The surface this nanobody covers is a patch of helix, strand and loop on an SRPBCC family protein from Rhodococcus. All structures here are predicted, and each effect comes from a computed assessment of the interface, not from an experiment.

Target, possibly one domain of the protein: MLTVHAEVRTPLDQKLVWGRIGDFFAIHRWHPDAEHTARDDSRNSVRCVALQGGGEAIEELINQTEQSYSYKMVGGSIPVCNYQATVAVARDGESGETVVSWDAEFDADGIPAEQARQLITGFYEGGLAAAVR

Starting nanobody: QVQLQESGGGLVQAGGSLRVSCAASGRTSGSYTMAWFRQAPGKEREFLAAMNRFLVTNYGDSVRGRFTISRDYAKNSVDLQLDGLRPEDTAVYYCAAVLRGPPSESESGWDYWGQGTQVTVSS

Predicted complex (target, then binder):
Amino acid sequence: MLTVHAEVRTPLDQKLVWGRIGDFFAIHRWHPDAEHTARDDSRNSVRCVALQGGGEAIEELINQTEQSYSYKMVGGSIPVCNYQATVAVARDGESGETVVSWDAEFDADGIPAEQARQLITGFYEGGLAAAVR
Amino acid sequence: QVQLQESGGGLVQAGGSLRVSCAASGRTSGSYTMAWFRQAPGKEREFLAAMNRFLVTNYGDSVRGRFTISRDYAKNSVDLQLDGLRPEDTAVYYCAAVLRGPPSESESGWDYWGQGTQVTVSS
Repeated sequence: MLTVHAEVRTPLDQKLVWGRIGDFFAIHRWHPDAEHTARDDSRNSVRCVALQGGGEAIEELINQTEQSYSYKMVGGSIPVCNYQATVAVARDGESGETVVSWDAEFDADGIPAEQARQLITGFYEGGLAAAVR
Repeated sequence: QVQLQESGGGLVQAGGSLRVSCAASGRTSGSYTMAWFRQAPGKEREFLAAMNRFLVTNYGDSVRGRFTISRDYAKNSVDLQLDGLRPEDTAVYYCAAVLRGPPSESESGWDYWGQGTQVTVSS
């Protein structure tokens, strides 16, 4: 079981950031690697994300709050399995900054573990940087 | 802003194998779609294979099944394994890159190029 944690800190208001990224079905509006997002016709809680340059991720929403959502991968072309993740925003009480985080656990599927970790880390870091711009 | 450096070319007999590597350097080099092309004397550059950051691969028809593209994140390189080499595979092999772009079989679809590495296949 591999894990990834990525985070970014910003002086931007927490509600502003969550307004940008908190719609599970709109990741393409903020993440530079997401070309398009569609809802699955047969499953209300599933998104189909087309990735820039090719590939797809098919993911099911598990839980959502006003500050976070959790989801799992149920299909697509990304070479991982048993994948679950959480996107969240919070306020650091000491600094007053907004902290945006993305956490995952998963197994590599047909590729080396470090390659799978770096693939997921790059996707998370690129997205978080864009989210706070 | 990516710089590309090919290596691994050389002389090999027909039926042999060779591995060419393209090292990428610079900010955001991990976000690039990477490709291999080749150019034989008197010919235009020919698309061989591409791989995006999500490991999605595309192969040119002439090399499908013989060449394998792979990515090594630790070395920050994209490699092309050349198997079953024939004299007509003799060419300069070039690495190319484009930021988050779709793979294109046209050389105009790529923003950055390496200097090339020579592969020579003897009869």

Numbering is sequential along each chain, not an antibody scheme. At the start, the binder's CDR2 spans the patch, from the target's Asp33 and Gly53 to its helical Leu119 and Phe123. The binder's CDR3 reaches target Pro32 and Asp33, while its framework Arg71 and Tyr73 meet target Gln115. Every substitution is in the binder, and each candidate is built on and compared with the best design so far.

Q: What does F54V, in CDR2, do to the starting design?

A: The modelled interface deteriorates sharply. The binder's Phe54 lies against target Asp33, Leu51, Ile78, Leu119 and Phe123, and with valine no reliable binding arrangement is predicted. Valine is also hydrophobic, but probably too short to fill this largely nonpolar site.

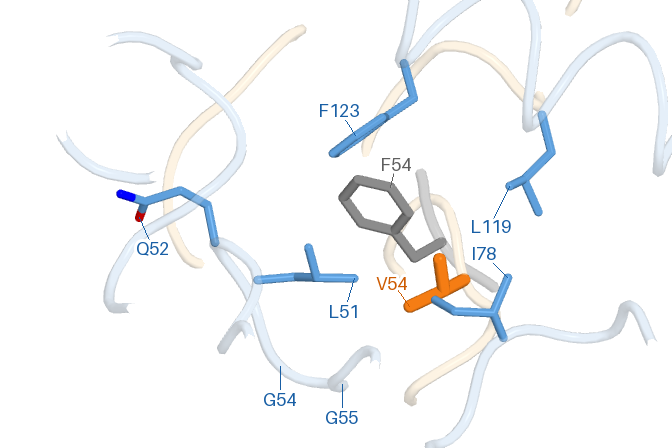
F54V near target Leu51, Ile78, Leu119 and Phe123, with the old side chain gray, the new one orange and target residues blue. Each close-up shows one of several predicted models, with close polar atoms joined by dashes; some don't hold up in repeat predictions, and the text doesn't count them.

Q: How does R100G, in CDR3, fare?

A: The modelled interface improves, and Gly100 is carried forward. The binder's Arg100 touched target Pro32 and formed a salt bridge with Asp33, which glycine only grazes. The binder shifts, losing some CDR2 and framework contacts, while its Arg27 pairs with target Glu125, its Thr28 meets Thr121 and its Gly30 backbone hydrogen-bonds to Gln118. The gain may come from this repositioning.

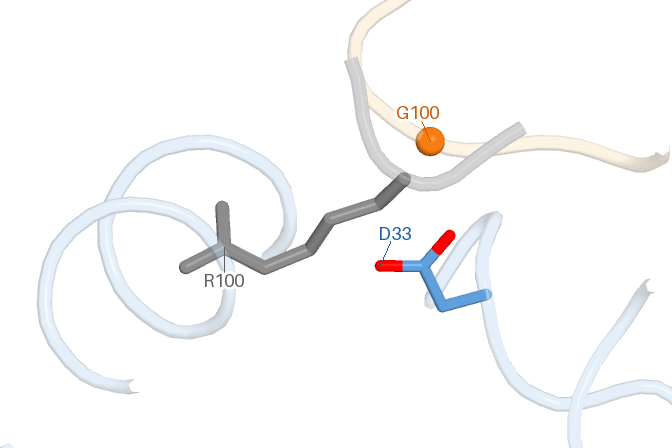
R100G beside target Asp33, with the old binder laid onto the new pose.

Q: What follows from N52I, in CDR2?

A: This candidate scores far below the best design so far. The binder's Asn52 hydrogen-bonds to the backbone of target Gln52, Gly53 and Gly54; with isoleucine, the binder's placement becomes uncertain. A branched, nonpolar side chain plausibly fits poorly so close to exposed backbone.

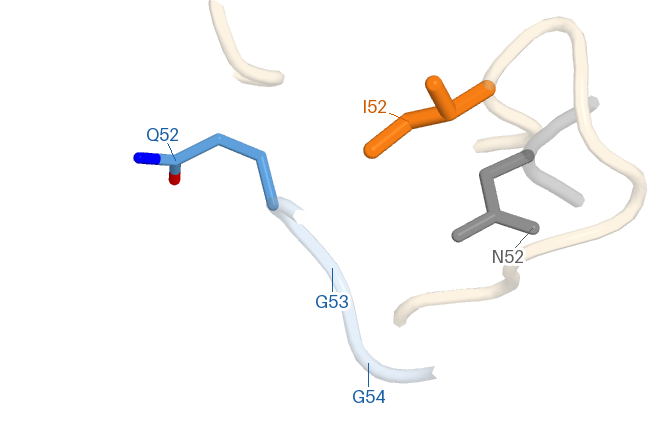
N52I beside target Gln52, Gly53 and Gly54.

Q: What is the effect of R53Y, in CDR2?

A: The modelled interface improves, so Tyr53 stays. Arginine formed a salt bridge with target Asp33 and touched Phe123, whereas tyrosine rests on Leu119 and hydrogen-bonds to its backbone. A ring tipped with a hydroxyl seems well suited to this helix. The binder shifts again, giving up the new contacts of its Arg27, Thr28 and Gly30. Its Ser31 now hydrogen-bonds to target Asp33, its Phe54 returns to that residue, and its Tyr73 reaches target Leu119.

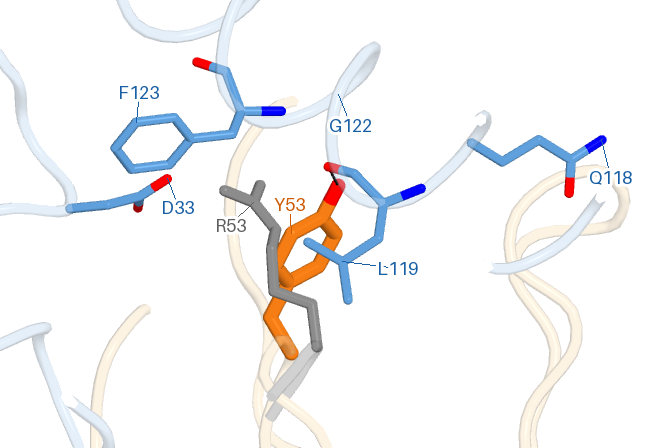
R53Y among target Asp33, Gln118, Leu119 and Phe123.

Q: What happens when Y53I and F54L in CDR2 join G100I in CDR3?

A: Together they score far below the best design so far. No dependable complex is predicted. The binder had relied on Tyr53 at target Leu119, Phe54 in the nonpolar site, and a backbone hydrogen bond from Gly100 to target Gly53. Losing the aromatic rings is a plausible cause, but the substitutions cannot be separated.

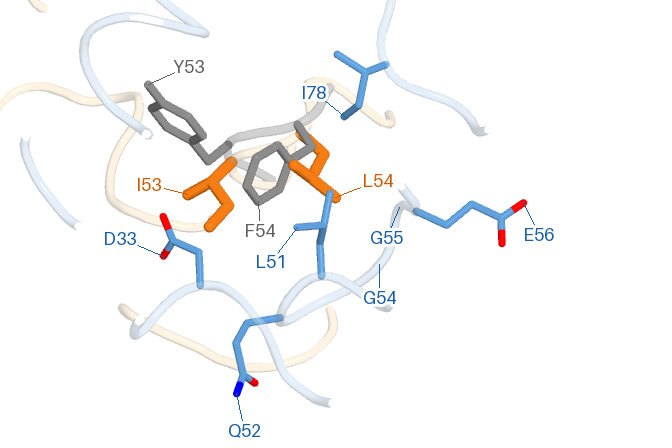
F54L and Y53I near target Asp33, Leu51 and Ile78, with the variant laid onto the earlier pose.

Q: How does N52S, in CDR2, compare?

A: It scores above the best design so far and replaces it. Asparagine's hydrogen bonds to the backbone of target Gly53 and Gly54 give way to simple contact between serine and Gly53. Meanwhile, the binder's Phe54 gains target Leu119 and its Leu55 gains Pro79. The smaller residue may let its hydrophobic neighbours settle more closely.

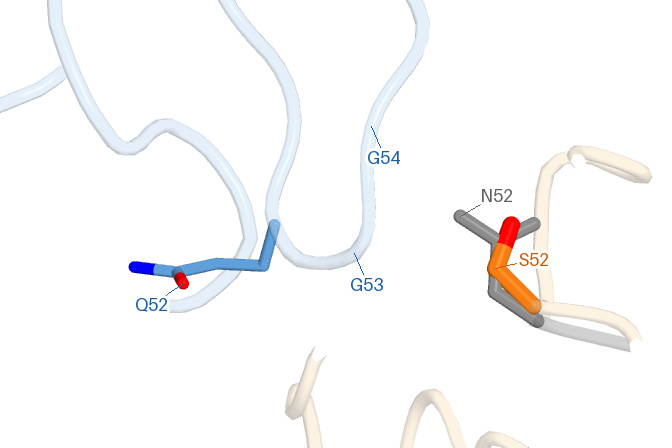
N52S beside target Gln52, Gly53 and Gly54.

Q: What comes of combining S31N in CDR1 with Y53I and L55W in CDR2?

A: The modelled interface deteriorates greatly. Beforehand, the binder's Ser31 bonded to target Asp33, its Tyr53 to the backbone of Gln118 and Leu119, and its Leu55 touched Pro79. Afterwards its position is unresolved. Isoleucine lacks tyrosine's hydroxyl and tryptophan may be too bulky, though neither is tested alone here.

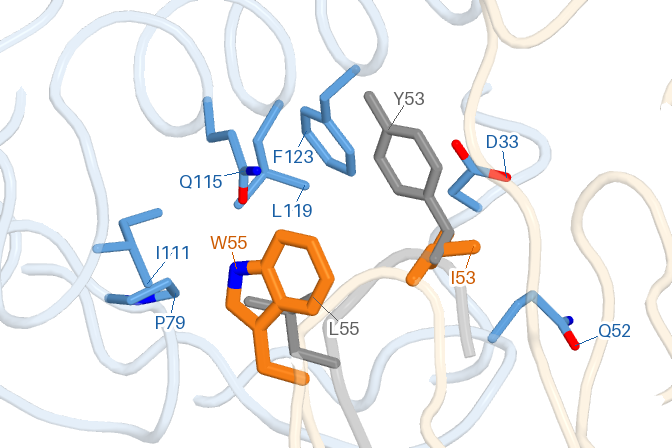
L55W and Y53I near target Pro79, Ile111, Leu119 and Phe123.

Q: What does W110Y, in CDR3, do?

A: The modelled interface is essentially unchanged, and the substitution is not kept. Neither aromatic residue makes steady contact with the target, which fits the lack of effect.

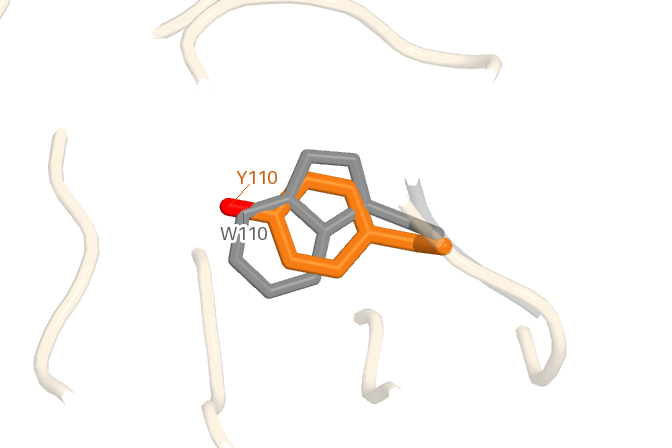
W110Y, with no target residue close enough to be drawn.

Q: How do S52E and L55R in CDR2 fare alongside P103L in CDR3?

A: The candidate scores far below the best design so far. The binder's Ser52 sat against target Gly53, its Pro103 brushed the same residue, and its Leu55 met Pro79. The new version has no trustworthy placement. Long, charged side chains may suit neither the backbone at Gly53 nor the nonpolar proline, but no single substitution can be blamed.

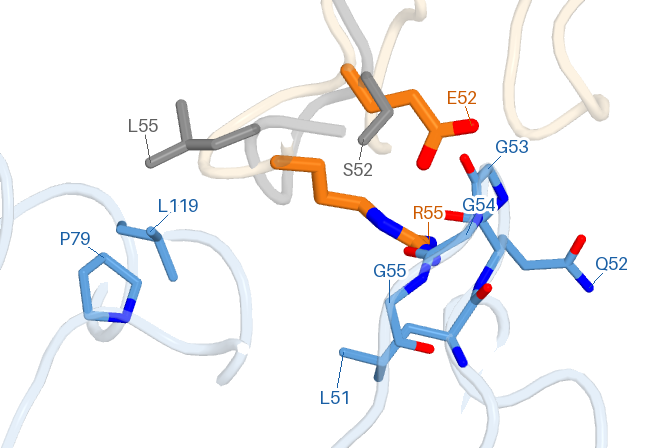
L55R and S52E near target Gly53, Gly54 and Pro79, with the variant laid onto the earlier pose.

Q: What results from Y53T, in CDR2?

A: A steep deterioration of the modelled interface results. The binder's Tyr53 covered target Leu119 and bonded to the backbone there and at Gln118; with threonine, the prediction finds no convincing fit. Threonine keeps a hydroxyl, so what it lacks is probably reach and contact surface.

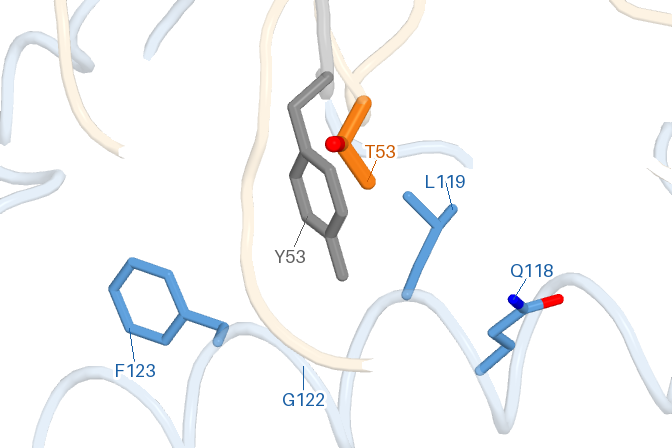
Y53T beside target Gln118, Leu119, Gly122 and Phe123.

Q: What about S31K in CDR1, S52H in CDR2 and P103N in CDR3 together?

A: The modelled interface deteriorates severely. The binder's Ser31 had bonded to target Asp33, with its Ser52 and Pro103 at target Gly53, and now the docking is uncertain. Lysine could in principle pair with aspartate, but both serines become much larger, so crowding is one possible explanation.

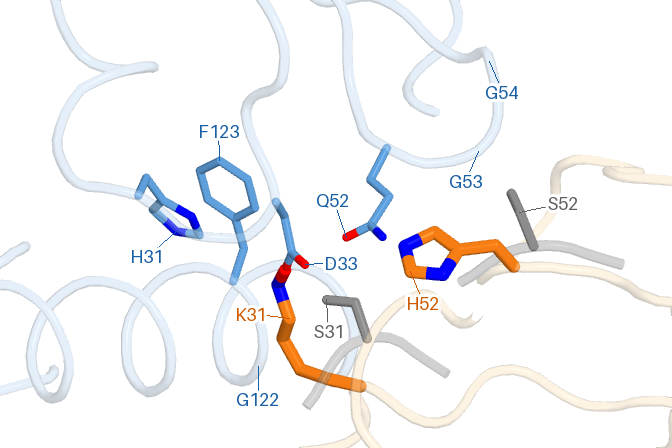
S31K and S52H near target Asp33, Gln52, Gly53 and Gly54.

Q: What happens with M34Y in CDR1 plus G100R and W110Y in CDR3?

A: The candidate scores above the best design so far, and all three are carried forward. The binder's Gly100 had a backbone hydrogen bond to target Gly53; arginine instead lies along Pro32 and Gln52 and forms a salt bridge with Asp33. Binder Tyr73 also gains target Gln118. Binder positions 34 and 110 make no steady target contact before or after, and W110Y alone was neutral.

Arginine is the likeliest contributor, although it is not isolated from M34Y. Removing it helped earlier, so its value may depend on context: the binder's Arg53 no longer shares target Asp33 with it.

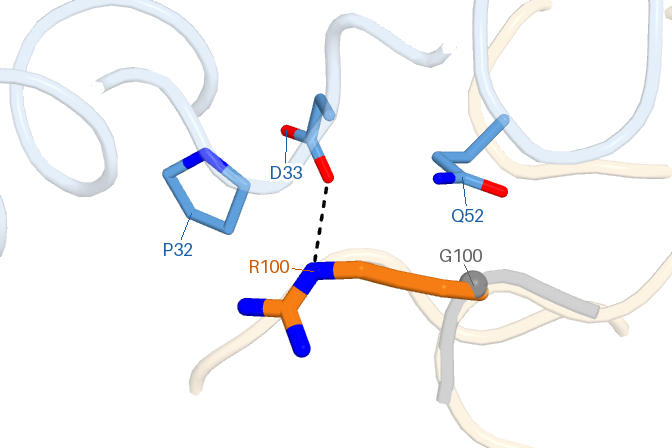
G100R beside target Pro32, Asp33 and Gln52.

Q: How does S31M, in CDR1, fare?

A: The modelled interface deteriorates. The binder's Ser31 hydrogen-bonds to target Asp33, while methionine merely leans on it. The carboxylate presumably misses its polar partner.

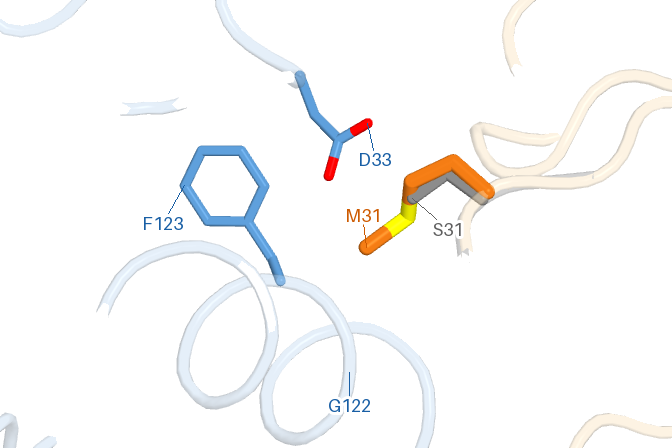
S31M near target Asp33, Gly122 and Phe123.

Q: What does S52H, in CDR2, do by itself?

A: It scores far below the best design so far. Serine nestles against target Gly53, but histidine leaves the binder without a credible placement. Like the isoleucine result, this suggests there is little room here. It could also account for the earlier poor combination containing S52H.

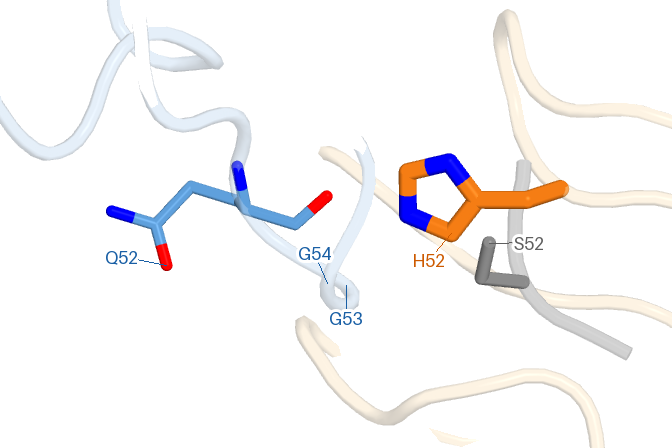
S52H beside target Gln52, Gly53 and Gly54.

Q: What is the effect of R100E, in CDR3?

A: The modelled interface deteriorates drastically. The binder's Arg100 touched target Pro32 and Gln52 and paired with Asp33, whereas glutamate puts a negative charge near that aspartate. Since glycine was tolerated in earlier designs, repulsion probably matters beyond the lost salt bridge.

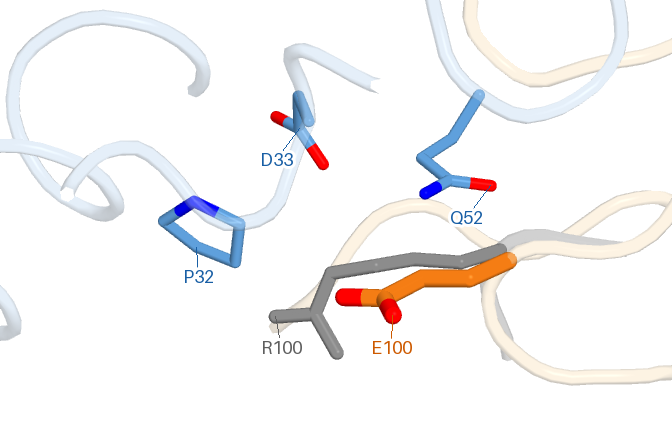
R100E beside target Pro32, Asp33 and Gln52.

Q: How does S31N, in CDR1, compare on its own?

A: It scores about level with the best design so far, and serine stays. Asparagine preserves the hydrogen bond to target Asp33, fits against that residue and adds a bond to the backbone of target Gln52. The extra contacts bring no evident gain, so the bond to Asp33 may be what counts.

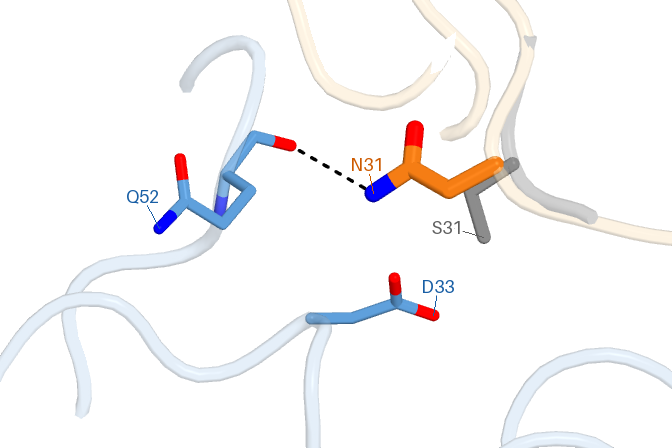
S31N beside target Asp33 and Gln52.

Q: What follows from S52G, in CDR2?

A: The modelled interface holds steady, and the substitution is not adopted. Serine rests against target Gly53, which glycine hardly reaches. Small size, more than the hydroxyl, therefore seems to be serine's advantage.

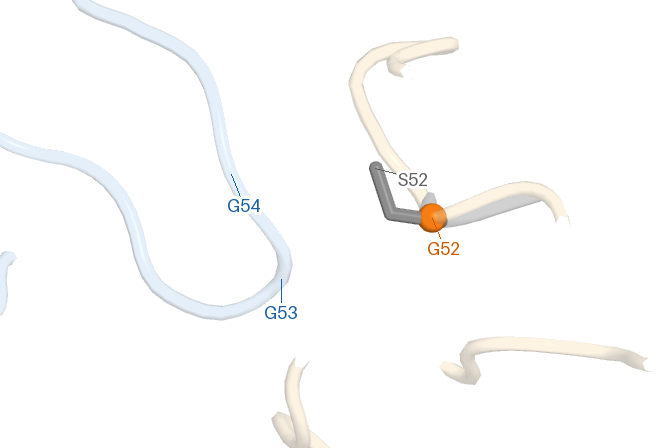
S52G beside target Gly53 and Gly54.

The best design overall carries M34Y, N52S, R53Y and W110Y, with Arg100 restored. It scores far above the start, and its interface is predicted with confidence.

Final nanobody: QVQLQESGGGLVQAGGSLRVSCAASGRTSGSYTYAWFRQAPGKEREFLAAMSYFLVTNYGDSVRGRFTISRDYAKNSVDLQLDGLRPEDTAVYYCAAVLRGPPSESESGYDYWGQGTQVTVSS

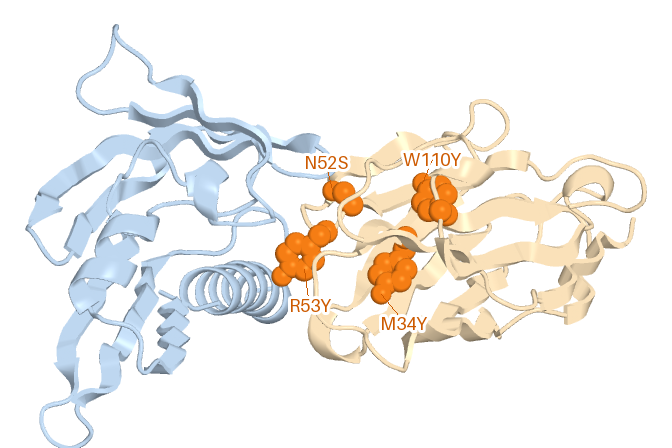
The final complex, with the target pale blue, the binder pale orange and side chains that differ from the start as orange spheres.

Against this target, the predictions favor an interface centred on CDR2. They prefer phenylalanine at binder position 54, against target Leu51, Ile78, Leu119 and Phe123, and tyrosine at 53, reaching the helix backbone at Gln118 and Leu119. Binder position 52 does best with serine or glycine beside target Gly53. Supporting contacts come from binder Leu55 on target Pro79, Ile111 and Leu119, binder Val56 on target Gly54, and framework Arg71 and Tyr73 along the target helix, though none of these is varied alone.

Around target Asp33, the predictions favor a small hydrogen-bonding residue, serine or asparagine, at binder position 31 and, with this CDR2, probably arginine at 100. They disfavor bulk at binder position 52, short replacements for the rings at 53 and 54, methionine at 31 and a negative charge at 100.